# Substitutions in a nanobody directed at YaaA

The target was the S4 domain-containing protein YaaA.

Target sequence: MIIIKYFTIVGDCITLGQFLKEESIVSSGGQAKFYLQDNPVTLNGALENRRGKKIRVGDHLLVDGQEYEFRRED

Starting nanobody, numbered sequentially along the chain: QVQLQESGGGLVQPGGSLRLSCAASGSFSRFLPGGWYRQAPGKQREQVATIFLSGSTMYADSVKGRFTISRDNAKNTVYLQMNSLKPEDTAVYYCNANVMLRNGRLGSSWGQGTQVTVSS

Computed backbone of the complex, before any changes:
């Protein structure tokens, strides 16, 4: 069974690089660039490798076999 | 390597139905379901429907309520049920699937496309 994780966005969006740092998948923006070159992710089902890509409420991200859904802060 | 076999396209009258299938095969440790895209002549390819690992779905506004994406994990197959078809649904439909490769990275593959033609 695959369990979705929820991530709360503060503000309008979070970039893919910022997300990877927040989840401790990488430790820096530079590491995010190299991580995405070797480990493509999918955003809403499409491959994404740009660390500056904006992720918004309602988006689905698949990273390292883990699916995330992005939500608004209450 | 991942290979996708698309089927189910064809010619249909407005209001009719078709079911598209996309079966994945090849060397991978886990099939991660993907989605369907379409491209009409002279237009950009658009995302039609996506099914996520959780089972959640996302649809283009133009097909909501008419198309249903589903999957059969035992068969590594994704389906697109298309009901109430309209002439503007005429396009080549492509499936895209993501897989977990044996090294733990995502691989992605596209089918060759299947033509759907809706004509009065």
């Amino acid at each position: 069974m695959i369990i979705i994780k929820y991530f709360t966005i503060v503000g309008d969006c979070i970039t893919l690089g910022q997300f990877l740092k927040e989840e401790s998948i990488v430790s820096s923006g530079g590491q995010a660039k190299f991580y995405l070159q070797d480990n493509p992710v999918t955003l809403n089902g499409a491959l994404e490798n740009r660390r500056g890509k904006k992720i918004r409420v309602g988006d689905h991200l698949l990273v390292d076999g883990q699916e995330y859904e992005f939500r608004r802060e209450d | 390597q991942v290979q996708l076999q698309e089927s189910g396209g064809g010619l249909v009258q407005p209001g009719g139905s078709l079911r598209l299938s996309c079966a994945a095969s090849g060397s991978f440790s886990r099939f991660l379901p993907g989605g369907w895209y379409r491209q009409a002549p002279g237009k950009q390819r658009e995302q039609v429907a996506t099914i996520f690992l959780s089972g959640s779905t996302m649809y283009a506004d133009s097909v909501k309520g008419r198309f249903t994406i589903s999957r059969d994990n035992a068969k590594n197959t994704v389906y697109l049920q298309m009901n109430s078809l309209k002439p503007e649904d005429t396009a080549v439909y492509y499936c895209n699937a993501n897989v977990m490769l044996r090294n733990g990275r995502l691989g992605s593959s596209w089918g060759q496309g299947t033509q759907v033609t809706v004509s009065s």

All structures and binding outcomes described here came from computational prediction and were not measured.

## Step 1: L to Q at position 53, L to W at position 106

With Q53 in CDR2 and W106 in CDR3, the binder was predicted to bind less tightly than the starting design, which remained the template. Neither design could be placed reliably on the target, so no contacts explained the difference.

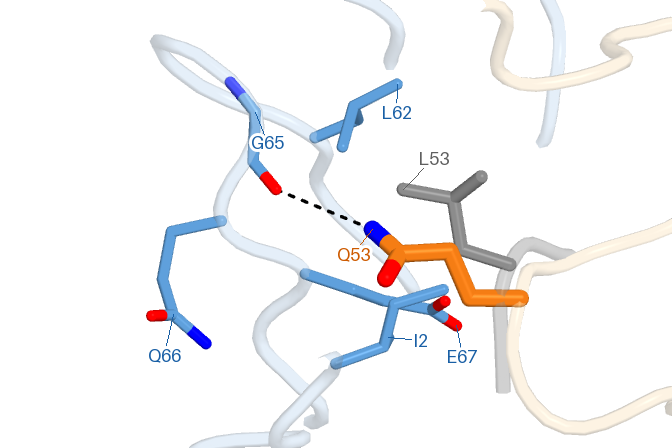
L to Q at position 53 near target I2, L62 and E67, with the old side chain gray, the new one orange and target residues blue. The close-ups each come from a single predicted structure, whose polar contacts are dashed; the text counts only contacts that most of the models share.

## Step 2: F to L at position 52, S to R at position 54

This CDR2 pair likely made a poorer binder than the template, according to the prediction. It removed an aromatic ring and added a positive charge, but the binding position remained uncertain and the cause unclear.

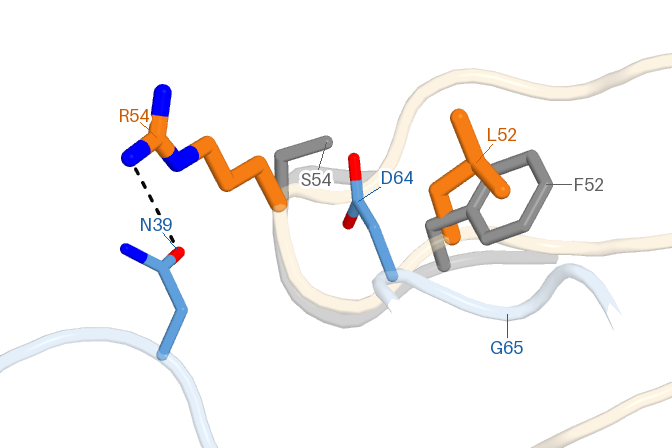
F to L at position 52 and S to R at position 54 near target N39, D64 and G65, with the old binder overlaid on the new pose.

## Step 3: F to Y at position 52, S to N at position 108

The predicted outcome of Y52 and N108 for target engagement was a loss. Both substitutions were chemically modest, and again there was no dependable complex to interpret.

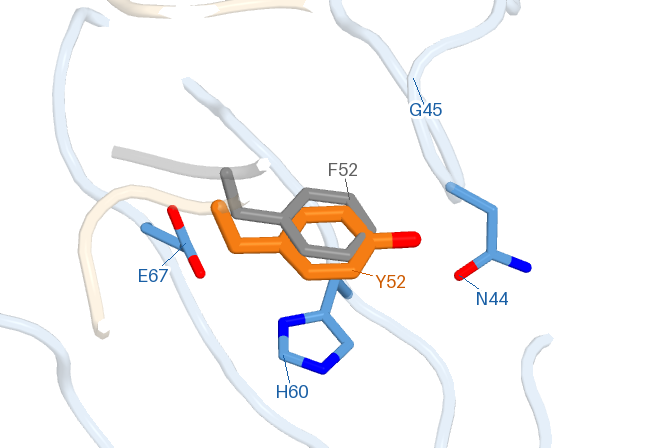
F to Y at position 52 near target N44, G45, H60 and E67.

## Step 4: L to E at position 32, P to N at position 33

This CDR1 variant was predicted to be a far stronger binder and became the template. A well-defined complex emerged, with binder E32 resting against target L62 and binder N33 hydrogen bonding to target T42, both on strands. Unlike proline, asparagine offers a polar side chain and a less constrained backbone. Either could have helped, though this step did not separate the two substitutions.

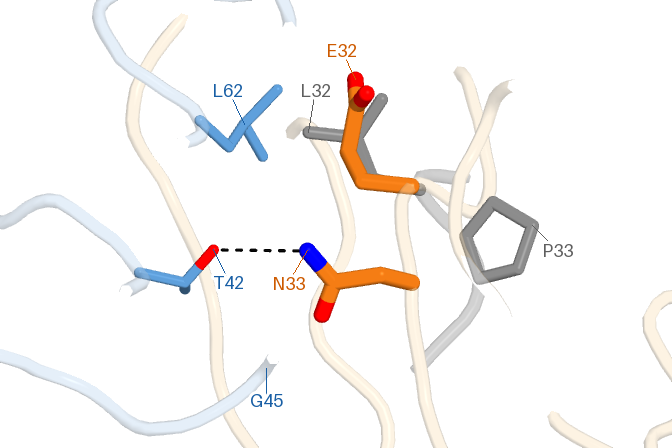
L to E at position 32 and P to N at position 33 near target T42, G45 and L62.

## Step 5: F to Q at position 52

With Q52, the binder appeared in the model to bind far less tightly. Binder F52 had lain against target N44, H60 and E67, whereas the variant had no settled position. This single substitution suggested that the flat, nonpolar ring provided a fit that a flexible amide could not.

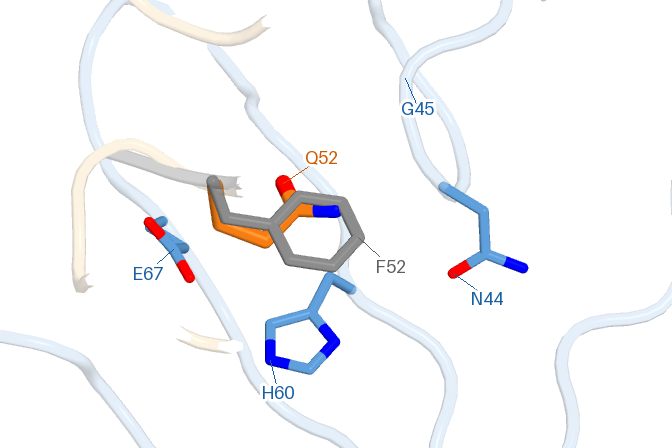
F to Q at position 52 near target N44, G45, H60 and E67, with the variant overlaid on the earlier pose.

## Step 6: S to M at position 108

M108 in CDR3 gave a much poorer predicted binder. Binder S108 had touched target L47, and with methionine the complex became uncertain. Methionine usually suits a leucine neighbor, so the longer side chain may have lacked room, or the serine hydroxyl may have mattered.

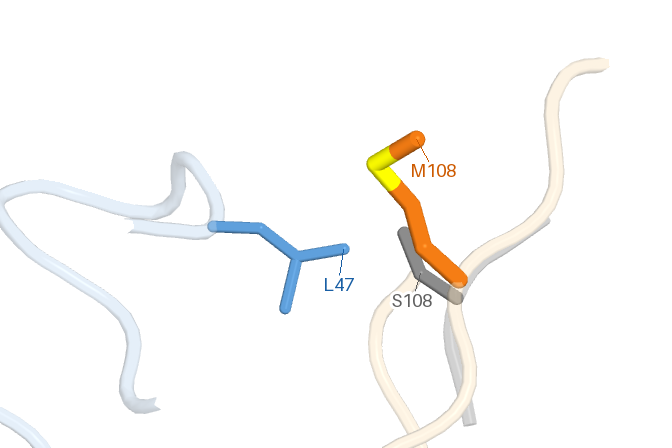
S to M at position 108 beside target L47.

## Step 7: R to S at position 30, F to Y at position 52

The computed outcome of S30 and Y52 was a large loss, with no reliable placement. In the template, binder R30 in CDR1 had hydrogen bonded to the backbone of target G65, while F52 met target N44, H60 and E67. Serine lacks arginine's reach and tyrosine adds a hydroxyl to the ring, so either could have been responsible.

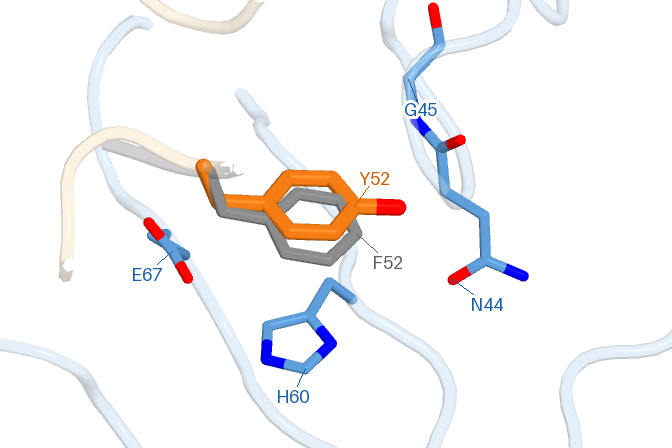
F to Y at position 52 near target N44, G45, H60 and E67, with the variant overlaid on the earlier pose.

## Step 8: L to D at position 53, S to A at position 108

The D53 and A108 variant was modelled as a far weaker binder, and its position became uncertain. Binder L53 had contacted target I2 and made a backbone hydrogen bond to target E67, while S108 had touched target L47. Aspartate plausibly suited neither the nonpolar I2 nor the acidic E67, but the lost serine hydroxyl could also have contributed.

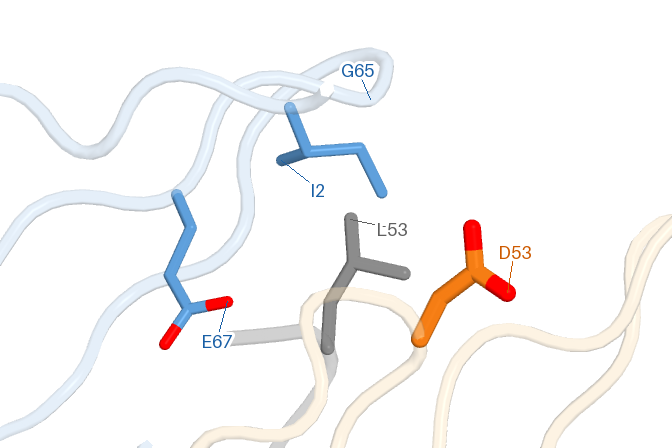
L to D at position 53 near target I2, G65 and E67.

## Step 9: E to L at position 32

With leucine restored, the binder was predicted to bind more tightly and became the template. Binder L32 met target L62 as glutamate had, although binder S56 lost contact with target H60. A hydrocarbon side chain probably suited L62 better than a charged one. Only N33 now differed from the start, so that substitution was sufficient for the predicted gain over the starting design.

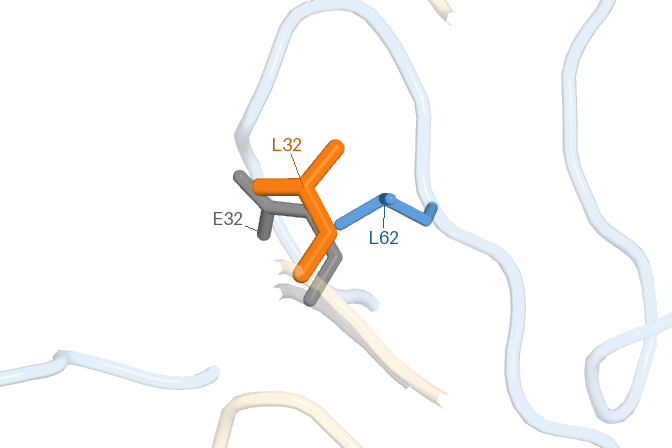
E to L at position 32 beside target L62.

## Step 10: L to I at position 32

I32 likely made a much poorer binder, by the prediction. It kept the contact with target L62 and added target I2, and binder L106 reached target P40. However, binder N33 lost its hydrogen bond to target T42, and binder S54 lost its bonding to target E67. Isoleucine branches closer to the backbone than leucine, which may have shifted the loops at the expense of these polar contacts.

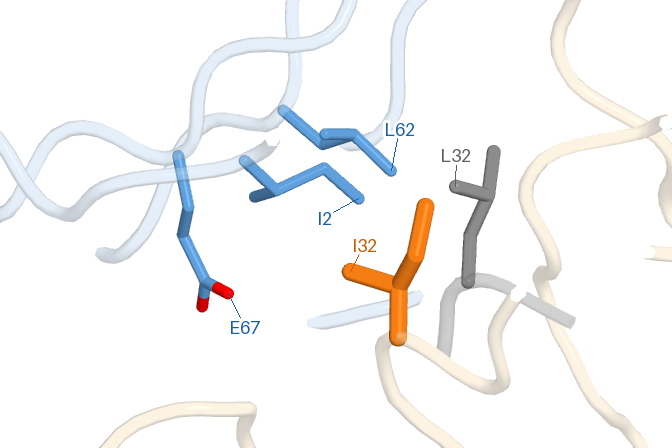
L to I at position 32 near target I2, L62 and E67.

## Step 11: L to M at position 53, S to M at position 54

The predicted outcome of the paired methionines was a loss. Binder M53 retained leucine's contact with target I2 and backbone bond to target E67, and also leaned on E67. Binder M54 touched target I2 and I4 but gave up serine's hydrogen bonds to E67, while binder L106 left target T42 and L47. The added nonpolar contact apparently failed to compensate.

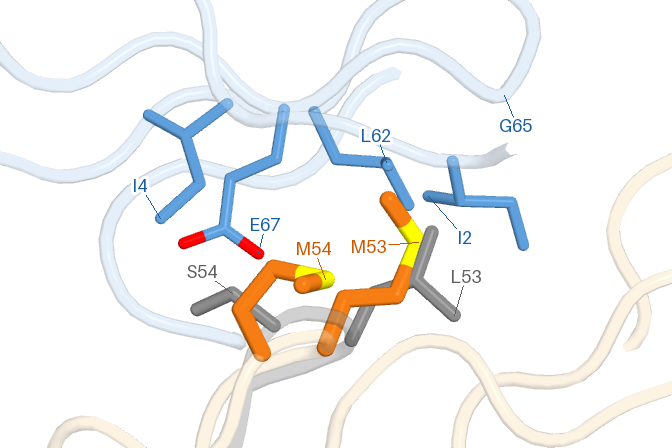
L to M at position 53 and S to M at position 54 near target I2, I4, L62, G65 and E67.

## Step 12: R to G at position 30, F to S at position 52

The G30 and S52 variant was computed to be a far weaker binder, with no clear binding position. Binder R30 had only grazed target I2 and G65 in this template, whereas F52 had lain against target N44, H60 and E67. Removing the ring was the likelier cause, although glycine could also have loosened CDR1.

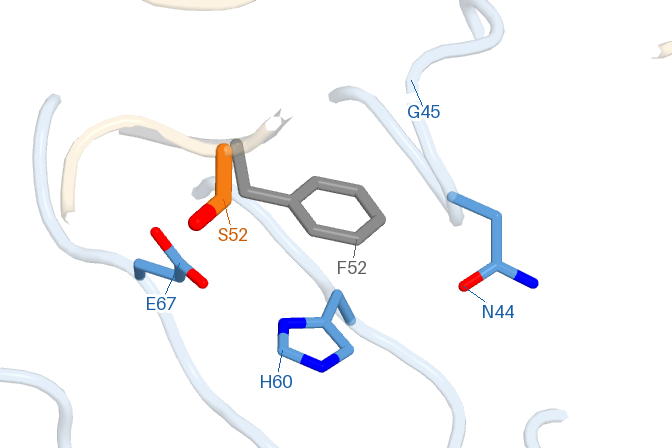
F to S at position 52 near target N44, G45, H60 and E67, with the variant overlaid on the earlier pose.

## Step 13: S to D at position 29, M to R at position 58

With D29 and R58, the binder was predicted to bind more tightly, and both were carried into the template. Binder position 29 in CDR1 had no lasting target contact before or after. In CDR2, binder R58 kept methionine's contact with target N44 and added a hydrogen bond to it and a salt bridge with target D59. Arginine's long stem and charged tip offered a plausible explanation, but it was not tested alone.

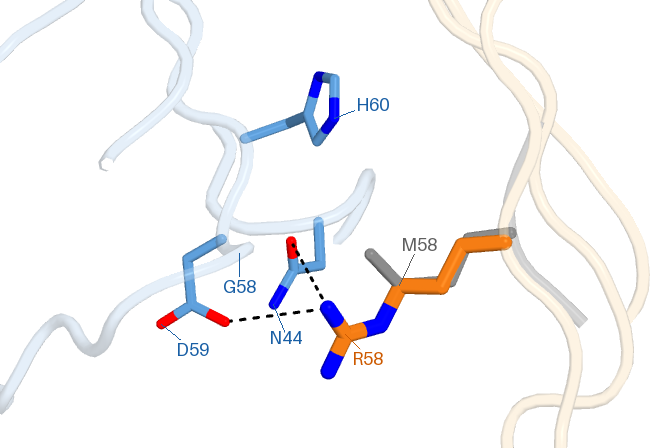
M to R at position 58 near target N44, G58, D59 and H60.

## Step 14: V to F at position 99, L to G at position 101

F99 and G101 gave a much poorer predicted binder. Neither CDR3 position touched the target consistently, before or after. Binder R30 gained a hydrogen bond to the backbone of target G65, so the contacts did not explain the loss.

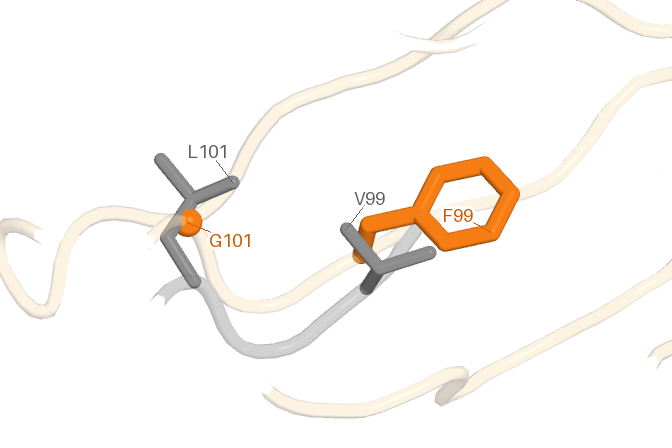
V to F at position 99 and L to G at position 101, with no target residue close enough to draw.

## Step 15: V to F at position 99

The modelled outcome of F99 alone was a loss, though smaller than in the preceding step. Neither valine nor phenylalanine held a target contact. The bulkier ring may have acted indirectly, by disturbing the shape of CDR3.

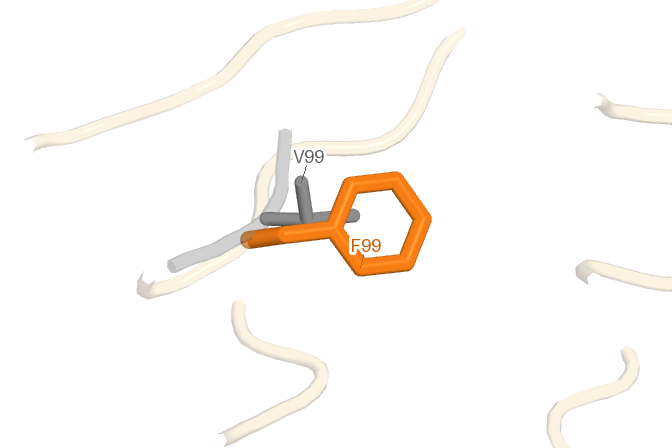
V to F at position 99, with no target residue close enough to draw.

## Step 16: V to F at position 99, N to G at position 103

The F99 and G103 variant was predicted to be a far weaker binder than the template. Neither position engaged the target in either design, but binder R105 lost its hydrogen bond to the backbone of target D38, in a helix. Glycine may have deepened the cost of F99 by making the loop more flexible.

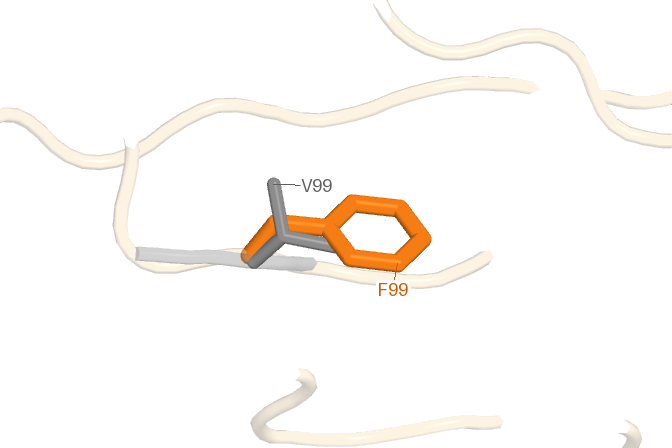
V to F at position 99, with no target residue in drawing range.

## Step 17: V to F at position 99, G to E at position 107

With F99 and E107, predicted binding was far less tight. These positions made no sustained target contact before or after, leaving the result unexplained by the interface. CDR3 may have needed a backbone shape that glycine at 107 adopted more easily.

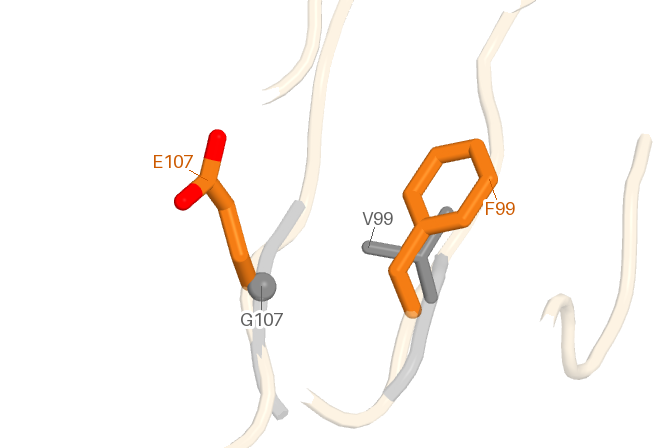
V to F at position 99 and G to E at position 107, with no target residue close enough to draw.

## Step 18: L to H at position 53, L to I at position 106

H53 and I106 likely made a much poorer binder, as modelled. Binder H53 kept the contact with target I2 and backbone bond to target E67, and added target L62. Binder I106 kept target T42 and added target V41. Touching more residues did not mean a better fit, and the contacts revealed no culprit.

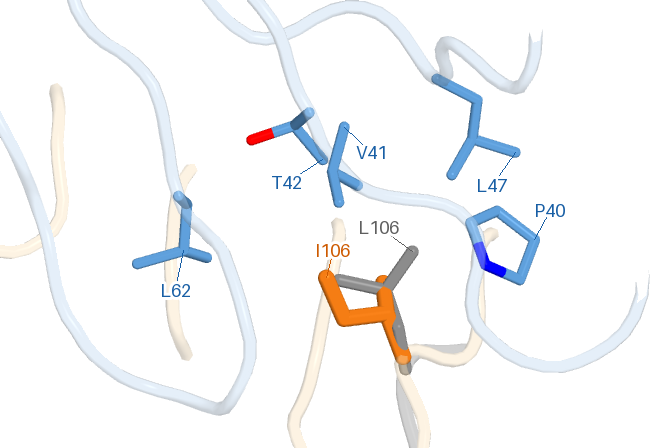
L to I at position 106 near target P40, V41, T42, L47 and L62.

## Step 19: F to R at position 52, S to Y at position 54

The predicted outcome of R52 and Y54 was a large loss, and the complex was no longer well defined. Binder F52 had rested against target N44 and H60, while S54 had touched target I4 and hydrogen bonded to target E67. Charge at 52 or bulk at 54 could each have disrupted this patch.

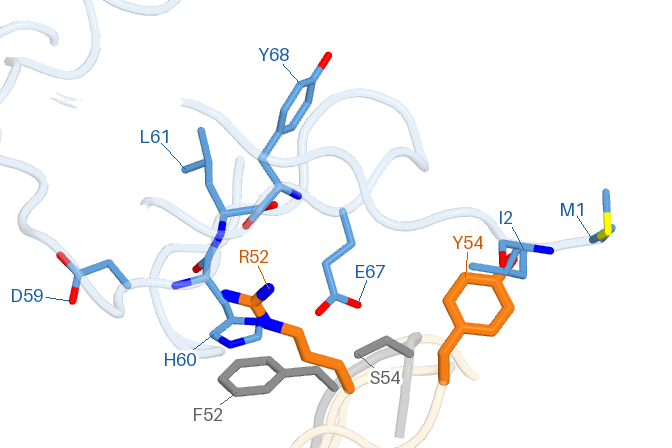
F to R at position 52 and S to Y at position 54 near target I2, H60 and E67, with the variant overlaid on the earlier pose.

## The resulting design

The best design was the template from step 13. It carried S to D at position 29, P to N at position 33 and M to R at position 58. It was predicted to bind far better than the start, with a confidently modelled interface.

Final sequence: QVQLQESGGGLVQPGGSLRLSCAASGSFDRFLNGGWYRQAPGKQREQVATIFLSGSTRYADSVKGRFTISRDNAKNTVYLQMNSLKPEDTAVYYCNANVMLRNGRLGSSWGQGTQVTVSS

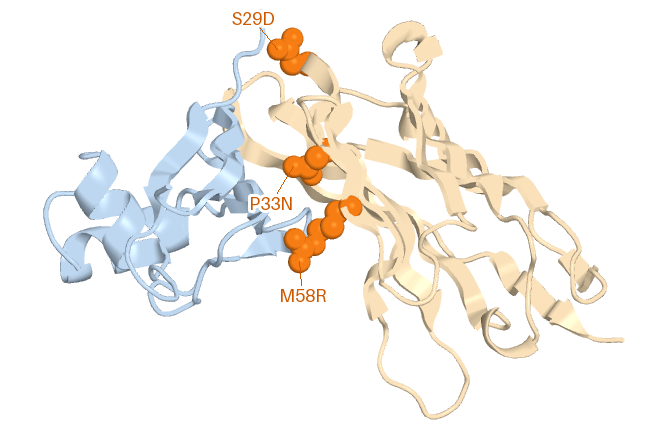
The whole final complex, with the target pale blue, the binder pale orange and side chains that differ from the start as orange spheres.

## What the predictions favored for this target

In CDR1, the predictions favored binder N33 as a hydrogen bond partner for target T42, and L32 against target L62. Both charge and branching near the backbone fared worse at 32.

In CDR2, they favored the aromatic F52 against target N44 and H60, the nonpolar L53 against target I2, and the small, polar S54 beside target I4. Both 53 and 54 hydrogen bonded to target E67. Every variant at these three positions lost predicted binding, although only glutamine at 52 was tested alone. A long, positive side chain at 58, introduced together with D29, suited target N44 and D59. Nearby, the binder's framework Q47 bonded to the backbone of target N44.

In CDR3, the favored design set binder N98 and L106 against target T42, and the small S108 against target L47. Binder N98 and R105 also hydrogen bonded to the backbones of target G45 and D38, respectively.

The predictions argued against methionine at 108, phenylalanine at 99 and combining the latter with glycine changes elsewhere in CDR3, even away from the target. They also disfavored gaining nonpolar contact at the cost of the hydrogen bonds to target T42 and E67.